Mutations in a nanobody directed at a DUF6883 protein

The target was a DUF6883 domain-containing protein from Methylobacteriaceae.

Target sequence: MSLDDQPTSWLIDQDKITKYLLNLTHRSGGPKPRFFLAFGFAIERPQILAHALASHPILNPPGRERTMPLGYPRLVFEGPLETPDGRAPQIRTVWQCEHPTEARFLTAVPLTR

Starting nanobody, numbered sequentially along the chain: QVQLQESGGGLVQPGGSLRLSCAASGFFFVGANMSWVRQAPGEGREWVSGIIGIRGIKDYADSVKGRFTIARDNVKNTLYLLMDSLKSDDTAVYYCAKIRSGGNPKFQGAYDSWGQGTQVTVSS

A model of the two together, with the target as the first chain:
Amino acid sequence: MSLDDQPTSWLIDQDKITKYLLNLTHRSGGPKPRFFLAFGFAIERPQILAHALASHPILNPPGRERTMPLGYPRLVFEGPLETPDGRAPQIRTVWQCEHPTEARFLTAVPLTR
Amino acid sequence: QVQLQESGGGLVQPGGSLRLSCAASGFFFVGANMSWVRQAPGEGREWVSGIIGIRGIKDYADSVKGRFTIARDNVKNTLYLLMDSLKSDDTAVYYCAKIRSGGNPKFQGAYDSWGQGTQVTVSS
Repeated sequence: MSLDDQPTSWLIDQDKITKYLLNLTHRSGGPKPRFFLAFGFAIERPQILAHALASHPILNPPGRERTMPLGYPRLVFEGPLETPDGRAPQIRTVWQCEHPTEARFLTAVPLTR
Repeated sequence: QVQLQESGGGLVQPGGSLRLSCAASGFFFVGANMSWVRQAPGEGREWVSGIIGIRGIKDYADSVKGRFTIARDNVKNTLYLLMDSLKSDDTAVYYCAKIRSGGNPKFQGAYDSWGQGTQVTVSS
């Protein structure tokens, strides 16, 4: 996927950060809050994780498109996430494209060996 | 749910300055494509300025270049329009708006979320 074909907007809902990825008590979050907190993100500064996630596709091109039989296409990126502590762990970010130029954040998955 | 709310409008003399603010709930501005759009009495909506994506690429209508500055504060999740050297022609309701995917910011159909607007009045 060329840079000219990539979305120009990488939209992140606030709840994905505050109620899911950084929320230790979320029913379906699993180990994700512990992972992100361990790398220096904090629920008091959710914008730092949002910036890192929105940057992840730009820093890890070209990504790959997944056709979804019953839904919108998804874009998947894998590579280092910029973190406050500088360790830059490998993650996968998954984005949903309801329109060609806008991707909405779905989830991030740690890629620990 | 995206909700946008503008503030900072008011009455100002020609040559004066104002700073408009736009607060978002529901999403982060850092990755979004945003614009300021204004509507003068009895006229259609006119695009004023925009800021695109994570890189924050800024653009301005010719009528405001050199006088207005768009800015984004990712810490506060707030979009600003700094207006200097105001003229009577700048009198309008100013809206913060999110650009729809693939939208041309100069067309009203390009936006999928709008604030309520804030009034700016420049009178001699």

All structures and outcomes here come from computation, not from experiment.

Variant 1. Val30Glu, in CDR1, ranked far worse than the starting design. The binder's valine had rested against His51 in a target helix, whereas the glutamate variant could not be placed reliably on the target. A longer, charged side chain may be hard to accommodate where a small nonpolar one lay.

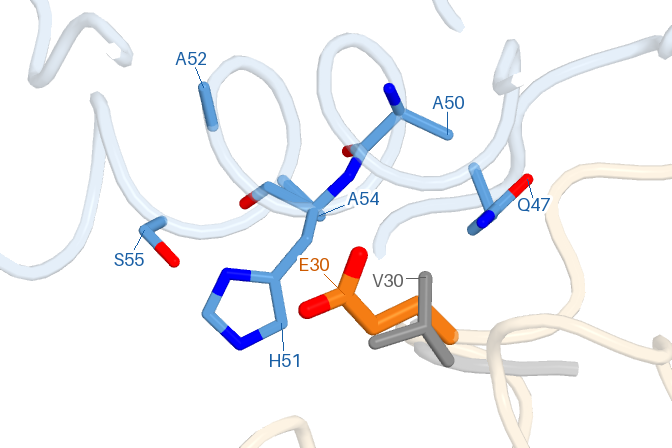
Val30Glu laid onto the earlier design's pose, with the old side chain gray, the new one orange, and target residues including Ala50, His51 and Ala54 blue. These views use one predicted model apiece and draw its polar contacts as dashes; only those that persist from model to model count as bonds in the text.

Variant 2. Ser101Gln, in CDR3, left the ranking about the same and was not kept. Serine had hydrogen-bonded to the backbone and side chain of target Thr101 and lain against target Glu102, while glutamine only grazed that threonine. The serine's hydrogen bonds therefore seemed to contribute little on balance.

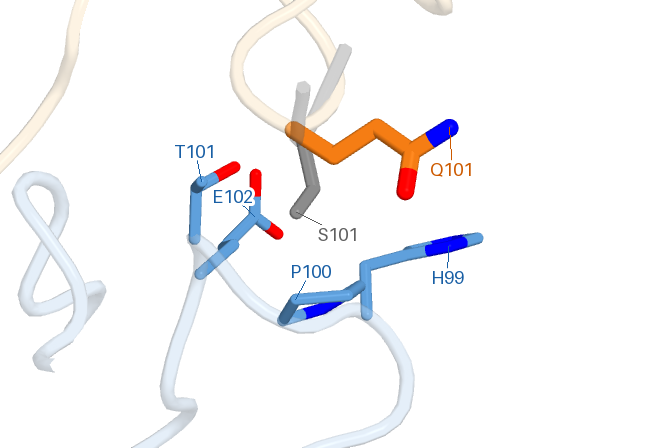
Ser101Gln beside target His99, Pro100, Thr101 and Glu102.

Variant 3. Val30His was strongly disfavored by the calculation. Valine's contact with target His51 again gave way to an uncertain binding mode. Since histidine and glutamate are both larger and more polar than valine, the position probably prefers a compact nonpolar residue, although size and polarity were not tested separately.

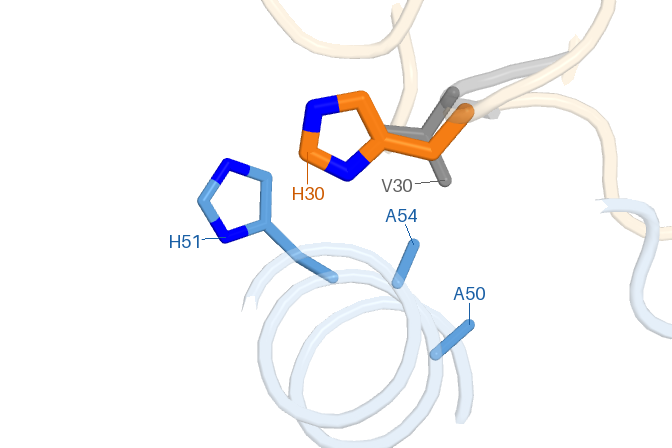
Val30His laid onto the earlier pose, near target Ala50, His51 and Ala54.

Variant 4. Phe28Trp, in CDR1, was expected to reduce affinity greatly. Phenylalanine had nestled among target Ile12, Asp13, Gln14, Ile17, Pro46, Gln47 and Ala50, with its backbone hydrogen-bonded to that of Ile12. Tryptophan yielded no dependable model of the complex. The pocket may fit a phenyl ring too closely to accept the larger indole.

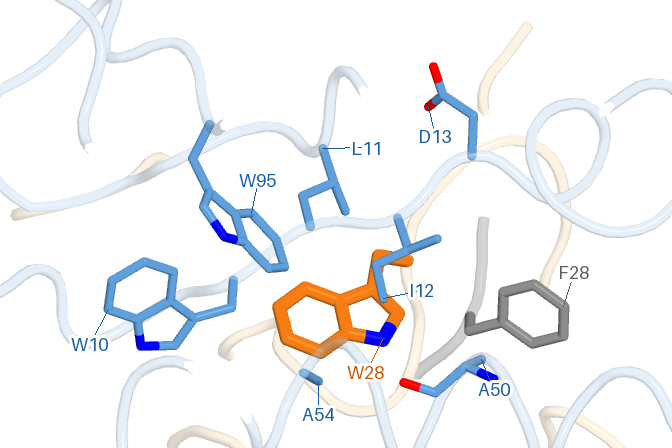
Phe28Trp laid onto the earlier pose, with target residues including Trp10, Ile12, Asp13 and Ala50.

Variant 5. With Gly53His, in CDR2, the modelled interface deteriorated. Both residues only brushed target Thr8, but elsewhere the binder's Ser101 lost its hydrogen bonds to target Thr101. That loss had been tolerated in variant 2, so the contacts do not fully explain the result. Replacing glycine may have restricted the loop's shape.

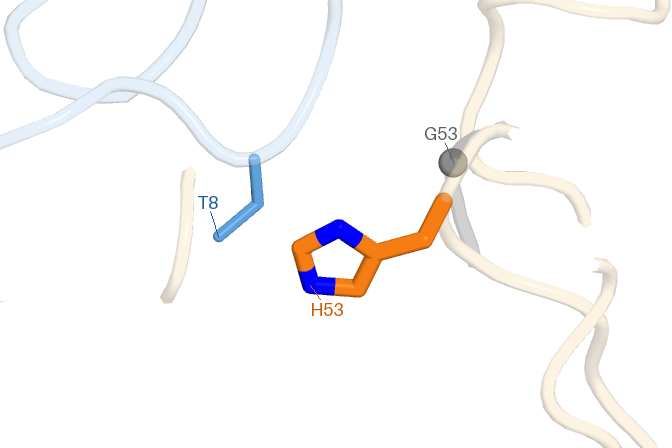
Gly53His next to target Thr8.

Variant 6. Ser101Leu made no appreciable difference, and the starting sequence remained the best design so far. Leucine gave up serine's hydrogen bonds to target Thr101 and made only faint contact with target His99 and Thr101. As with glutamine, a longer side chain apparently found little to grip on this target loop.

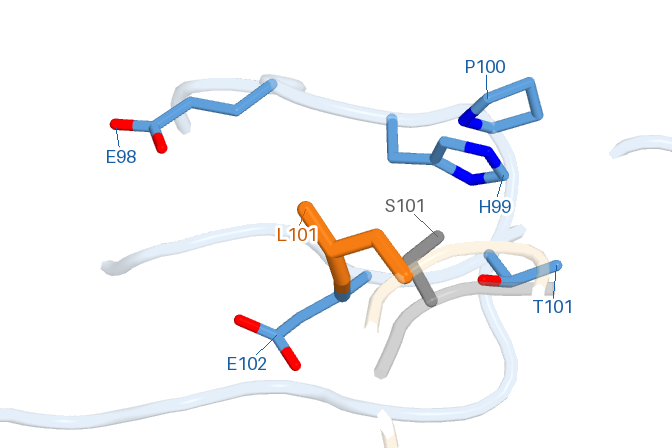
Ser101Leu alongside the target stretch from Glu98 to Glu102.

Variant 7. Asn33Asp, in CDR1, ranked better and was carried forward. Aspartate preserved asparagine's hydrogen bond to target Thr8 and also settled against target Ser9. The two side chains are similar in shape and both accept hydrogen bonds, so the gain may have come from a closer fit to these small polar residues in this version of the binder.

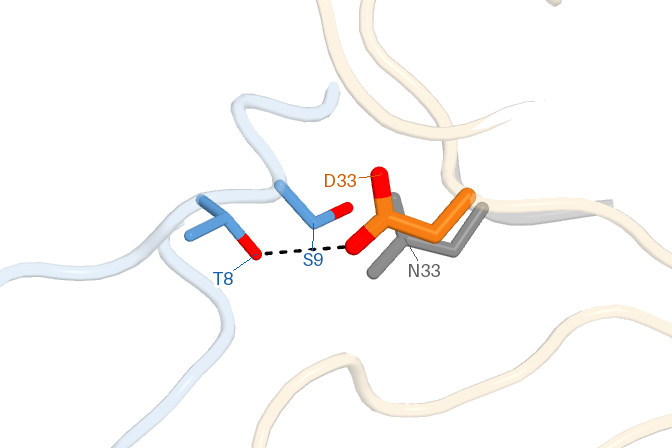
Asn33Asp with target Thr8 and Ser9.

Variant 8. Gly103Tyr, in CDR3, ranked far below the best design so far, which now carried Asp33. Neither glycine nor tyrosine made lasting contact with the target, so the contacts offer no explanation. An indirect effect on the loop in this particular sequence is possible.

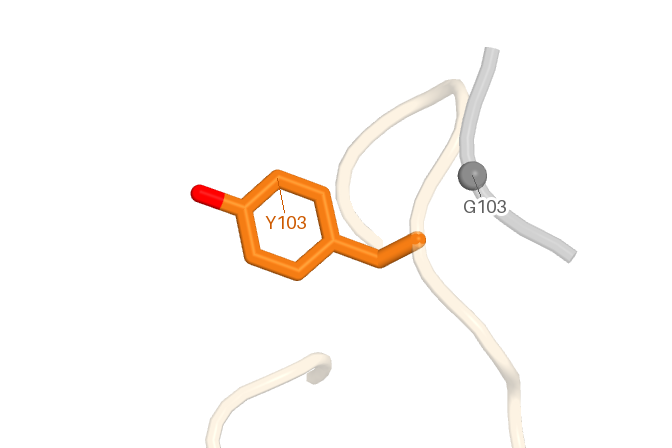
Gly103Tyr, with no target residue close enough to be drawn.

Variant 9. Arg100Gly, in CDR3, was neither favored nor disfavored, and arginine was retained. It had leaned on target His99, whereas glycine lightly touched target His99, Thr101 and Glu102. Removing a whole side chain at no clear cost suggests that its contact mattered little at this stage.

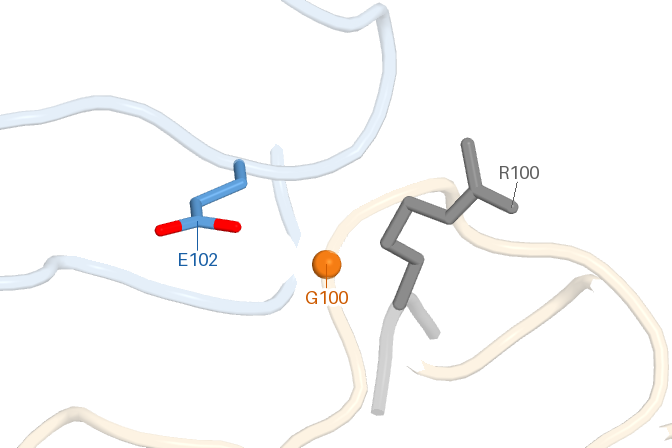
Arg100Gly near target Glu102, with the old binder laid onto the new pose.

Variant 10. Ala32Val, in CDR1, improved the modelled interface and was adopted. Alanine had scarcely reached target Ser9 and Leu11, while valine sat against Leu11, and the binder's Ile54 regained contact with target Ala54. In exchange, binder Asp33 lost its hydrogen bond to target Thr8 and its close contact with Ser9, and binder Lys98 no longer lay against target Leu11. Covering this strand leucine with a branched hydrophobic side chain plausibly outweighed those losses.

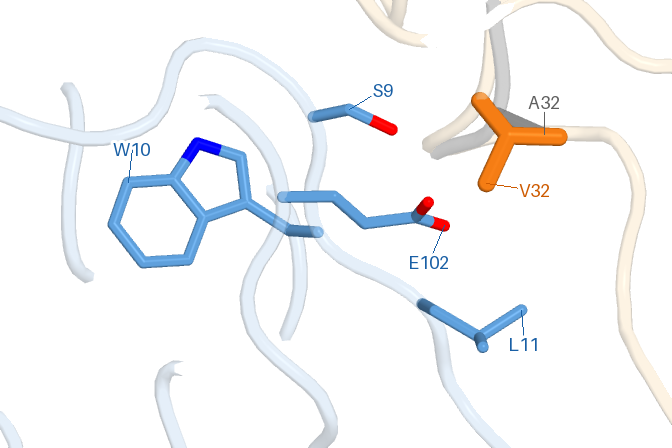
Ala32Val with target Ser9, Trp10, Leu11 and Glu102.

Variant 11. Ile54Val + Ser101Gly was expected to enhance affinity and became the best design so far. In CDR2, valine covered the same helical patch as isoleucine, formed by target His51, Ala54 and Ile58. Binder Ser101 had by then been hydrogen-bonding to target Thr8 and resting against target Thr8, Ser9 and Thr101. Glycine shed those contacts but kept the hydrogen bond from its backbone to target Thr101. Smaller residues may have let the loops settle more easily, but neither mutation can be credited alone.

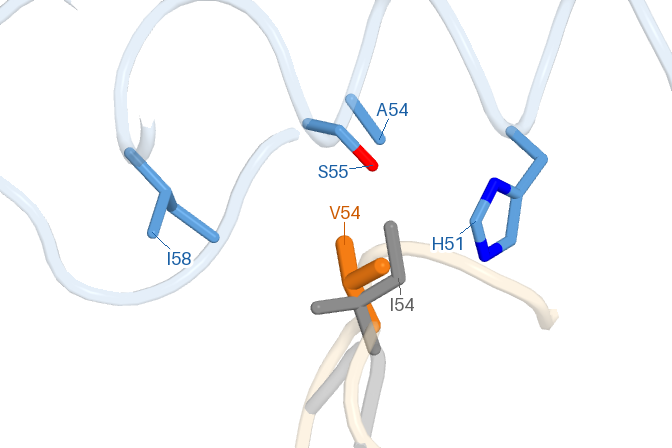
Ile54Val facing target His51, Ala54, Ser55 and Ile58.

Variant 12. Phe28Asn + Gly101Ala ranked far worse. Previously, Phe28 had filled the pocket around target Ile12, Ile17 and Pro46, and the Gly101 backbone had bonded to target Thr101. Afterwards, the binder's position on the target was uncertain. Loss of the aromatic ring is the likelier cause, because position 101 had tolerated several side chains, but this variant did not separate the mutations.

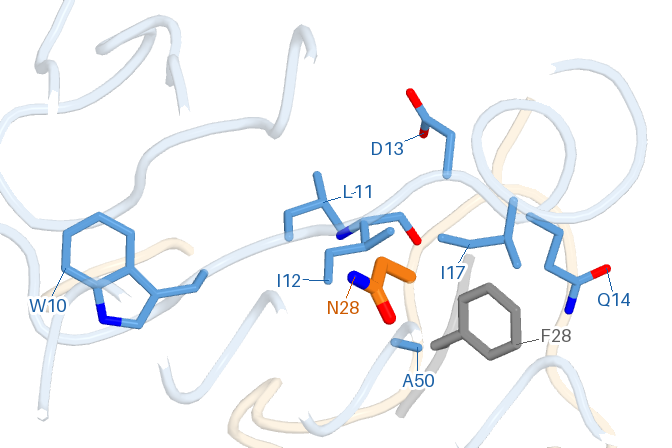
Phe28Asn laid onto the earlier pose, with target residues including Ile12, Gln14, Ile17 and Ala50.

Variant 13. Asp33Asn, a return to the starting residue, was favored by the calculation and kept. Aspartate had been left only skimming target Ser9, and asparagine made similarly light contact with target Thr8 and Ser9. The clearer change lay in CDR3, where the backbone hydrogen bond of binder Gly101 moved from target Thr101 to target Glu102, and the backbone of binder Gly102 bonded to target Thr101. Aspartate's earlier advantage may have depended on the contacts that disappeared when Val32 arrived. The preferred residue at a position can thus change as other mutations accumulate.

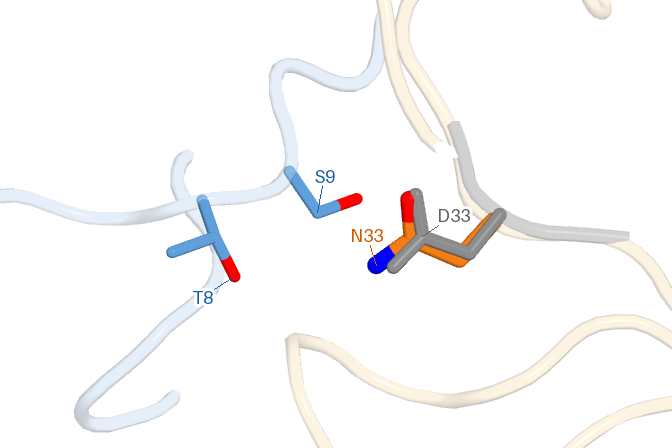
Asp33Asn beside target Thr8 and Ser9.

Variant 14. Gly103Tyr, now made in the updated sequence, ranked about level with the best design so far and was not adopted. Once again, neither residue engaged the target steadily. The large penalty in variant 8 evidently depended on the rest of the binder, in a way the contacts do not reveal.

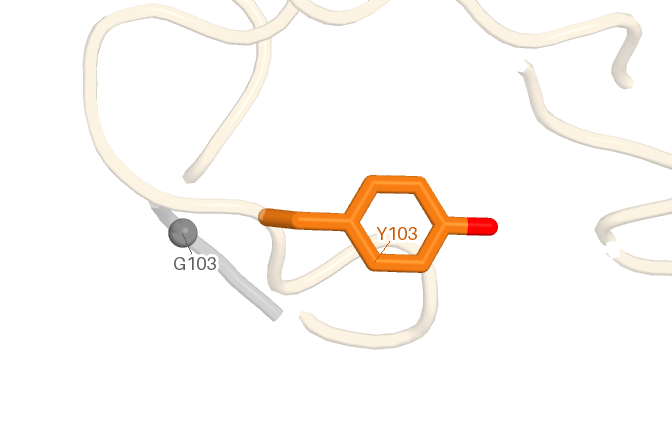
Gly103Tyr with the old binder laid onto the new pose and no target residue near enough to be drawn.

Variant 15. Gln108Leu, in CDR3, left the predicted affinity essentially unchanged, so glutamine stayed. Neither side chain had a persistent partner on the target. Added hydrophobicity presumably brings little when there is no target surface to bury it against.

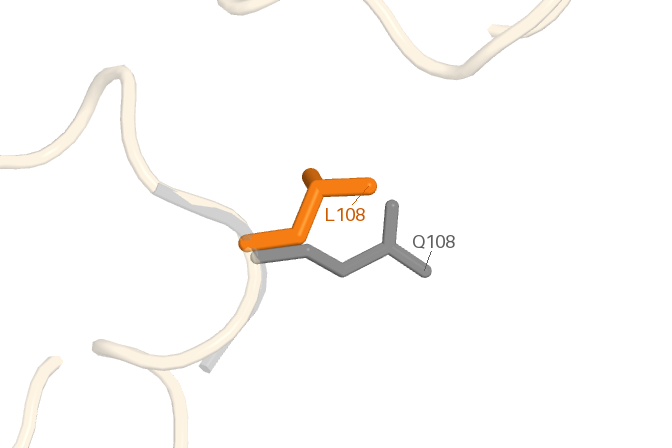
Gln108Leu, with no target residue within drawing distance.

Variant 16. Val32Ala + Arg100Ser ranked worse and was discarded. Alanine reduced valine's contact with target Leu11 to a light touch. Serine lay against target His99 and Glu102 but lacked arginine's hydrogen bond to the backbone of target Glu98. Binder Gly31 and Asn33 gained hydrogen bonds to target Ser9 and Thr8, respectively, while binder Gly101 and Gly102 lost theirs to target Glu102 and Thr101. The result agrees with the benefit of valine in variant 10, though the loss of arginine may also have contributed.

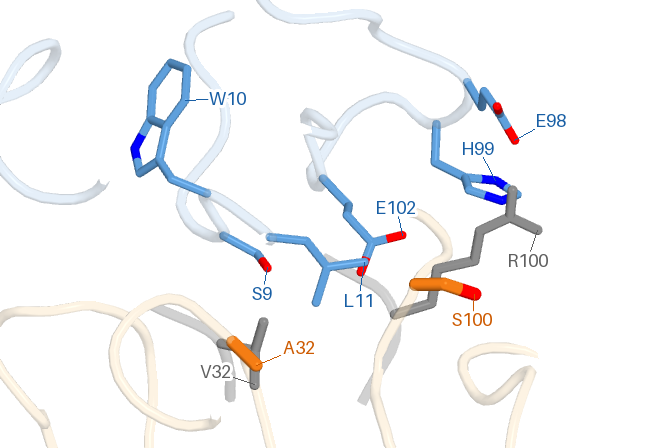
Val32Ala + Arg100Ser with target Ser9, Trp10, Leu11, Glu98, His99 and Glu102.

The best design overall was variant 13, which differed from the start by Ala32Val + Ile54Val + Ser101Gly. It ranked far better than the starting nanobody, and its interface was predicted with confidence.

Final sequence: QVQLQESGGGLVQPGGSLRLSCAASGFFFVGVNMSWVRQAPGEGREWVSGIIGVRGIKDYADSVKGRFTIARDNVKNTLYLLMDSLKSDDTAVYYCAKIRGGGNPKFQGAYDSWGQGTQVTVSS

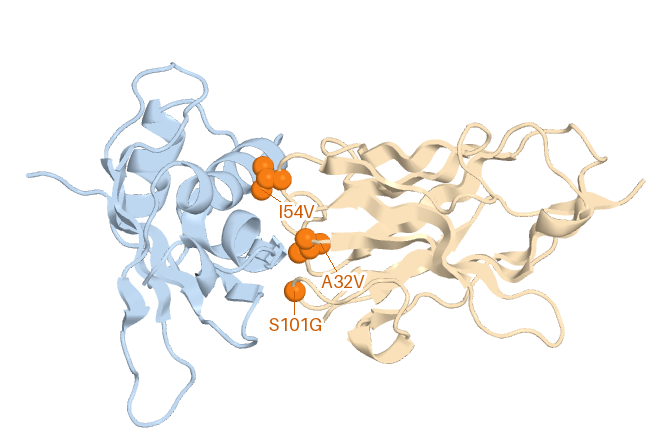
The whole final complex, with the target pale blue, the binder pale orange and the side chains that differ from the start as orange spheres.

Against this target, the predictions favor a binder anchored by CDR1. The backbones of binder Gly26, Phe27, Phe28 and Gly31 hydrogen-bond along target Gln14, Ile12 and Trp10, while the Phe28 ring occupies the pocket lined by target Ile12, Ile17, Pro46 and Ala50. Compact hydrophobic side chains suit the nearby surfaces: binder Val30 against target Ala50 and His51, Val32 against target Leu11, and Val54 against target His51, Ala54 and Ile58.

The favored CDR3 contacts are more polar. Binder Lys98 forms a salt bridge with target Glu102, Arg100 reaches target Glu98 and His99, and glycines at binder positions 101 and 102 offer backbone hydrogen bonds to target Glu102 and Thr101. With the other final residues in place, asparagine is preferred over aspartate at binder position 33.

The predictions argue against replacing the binder's Phe28, putting larger polar residues at position 30, introducing histidine at 53 or shrinking Val32 to alanine. They show no benefit from longer side chains at 101, or from tyrosine at 103 or leucine at 108, which make no steady contact with the target.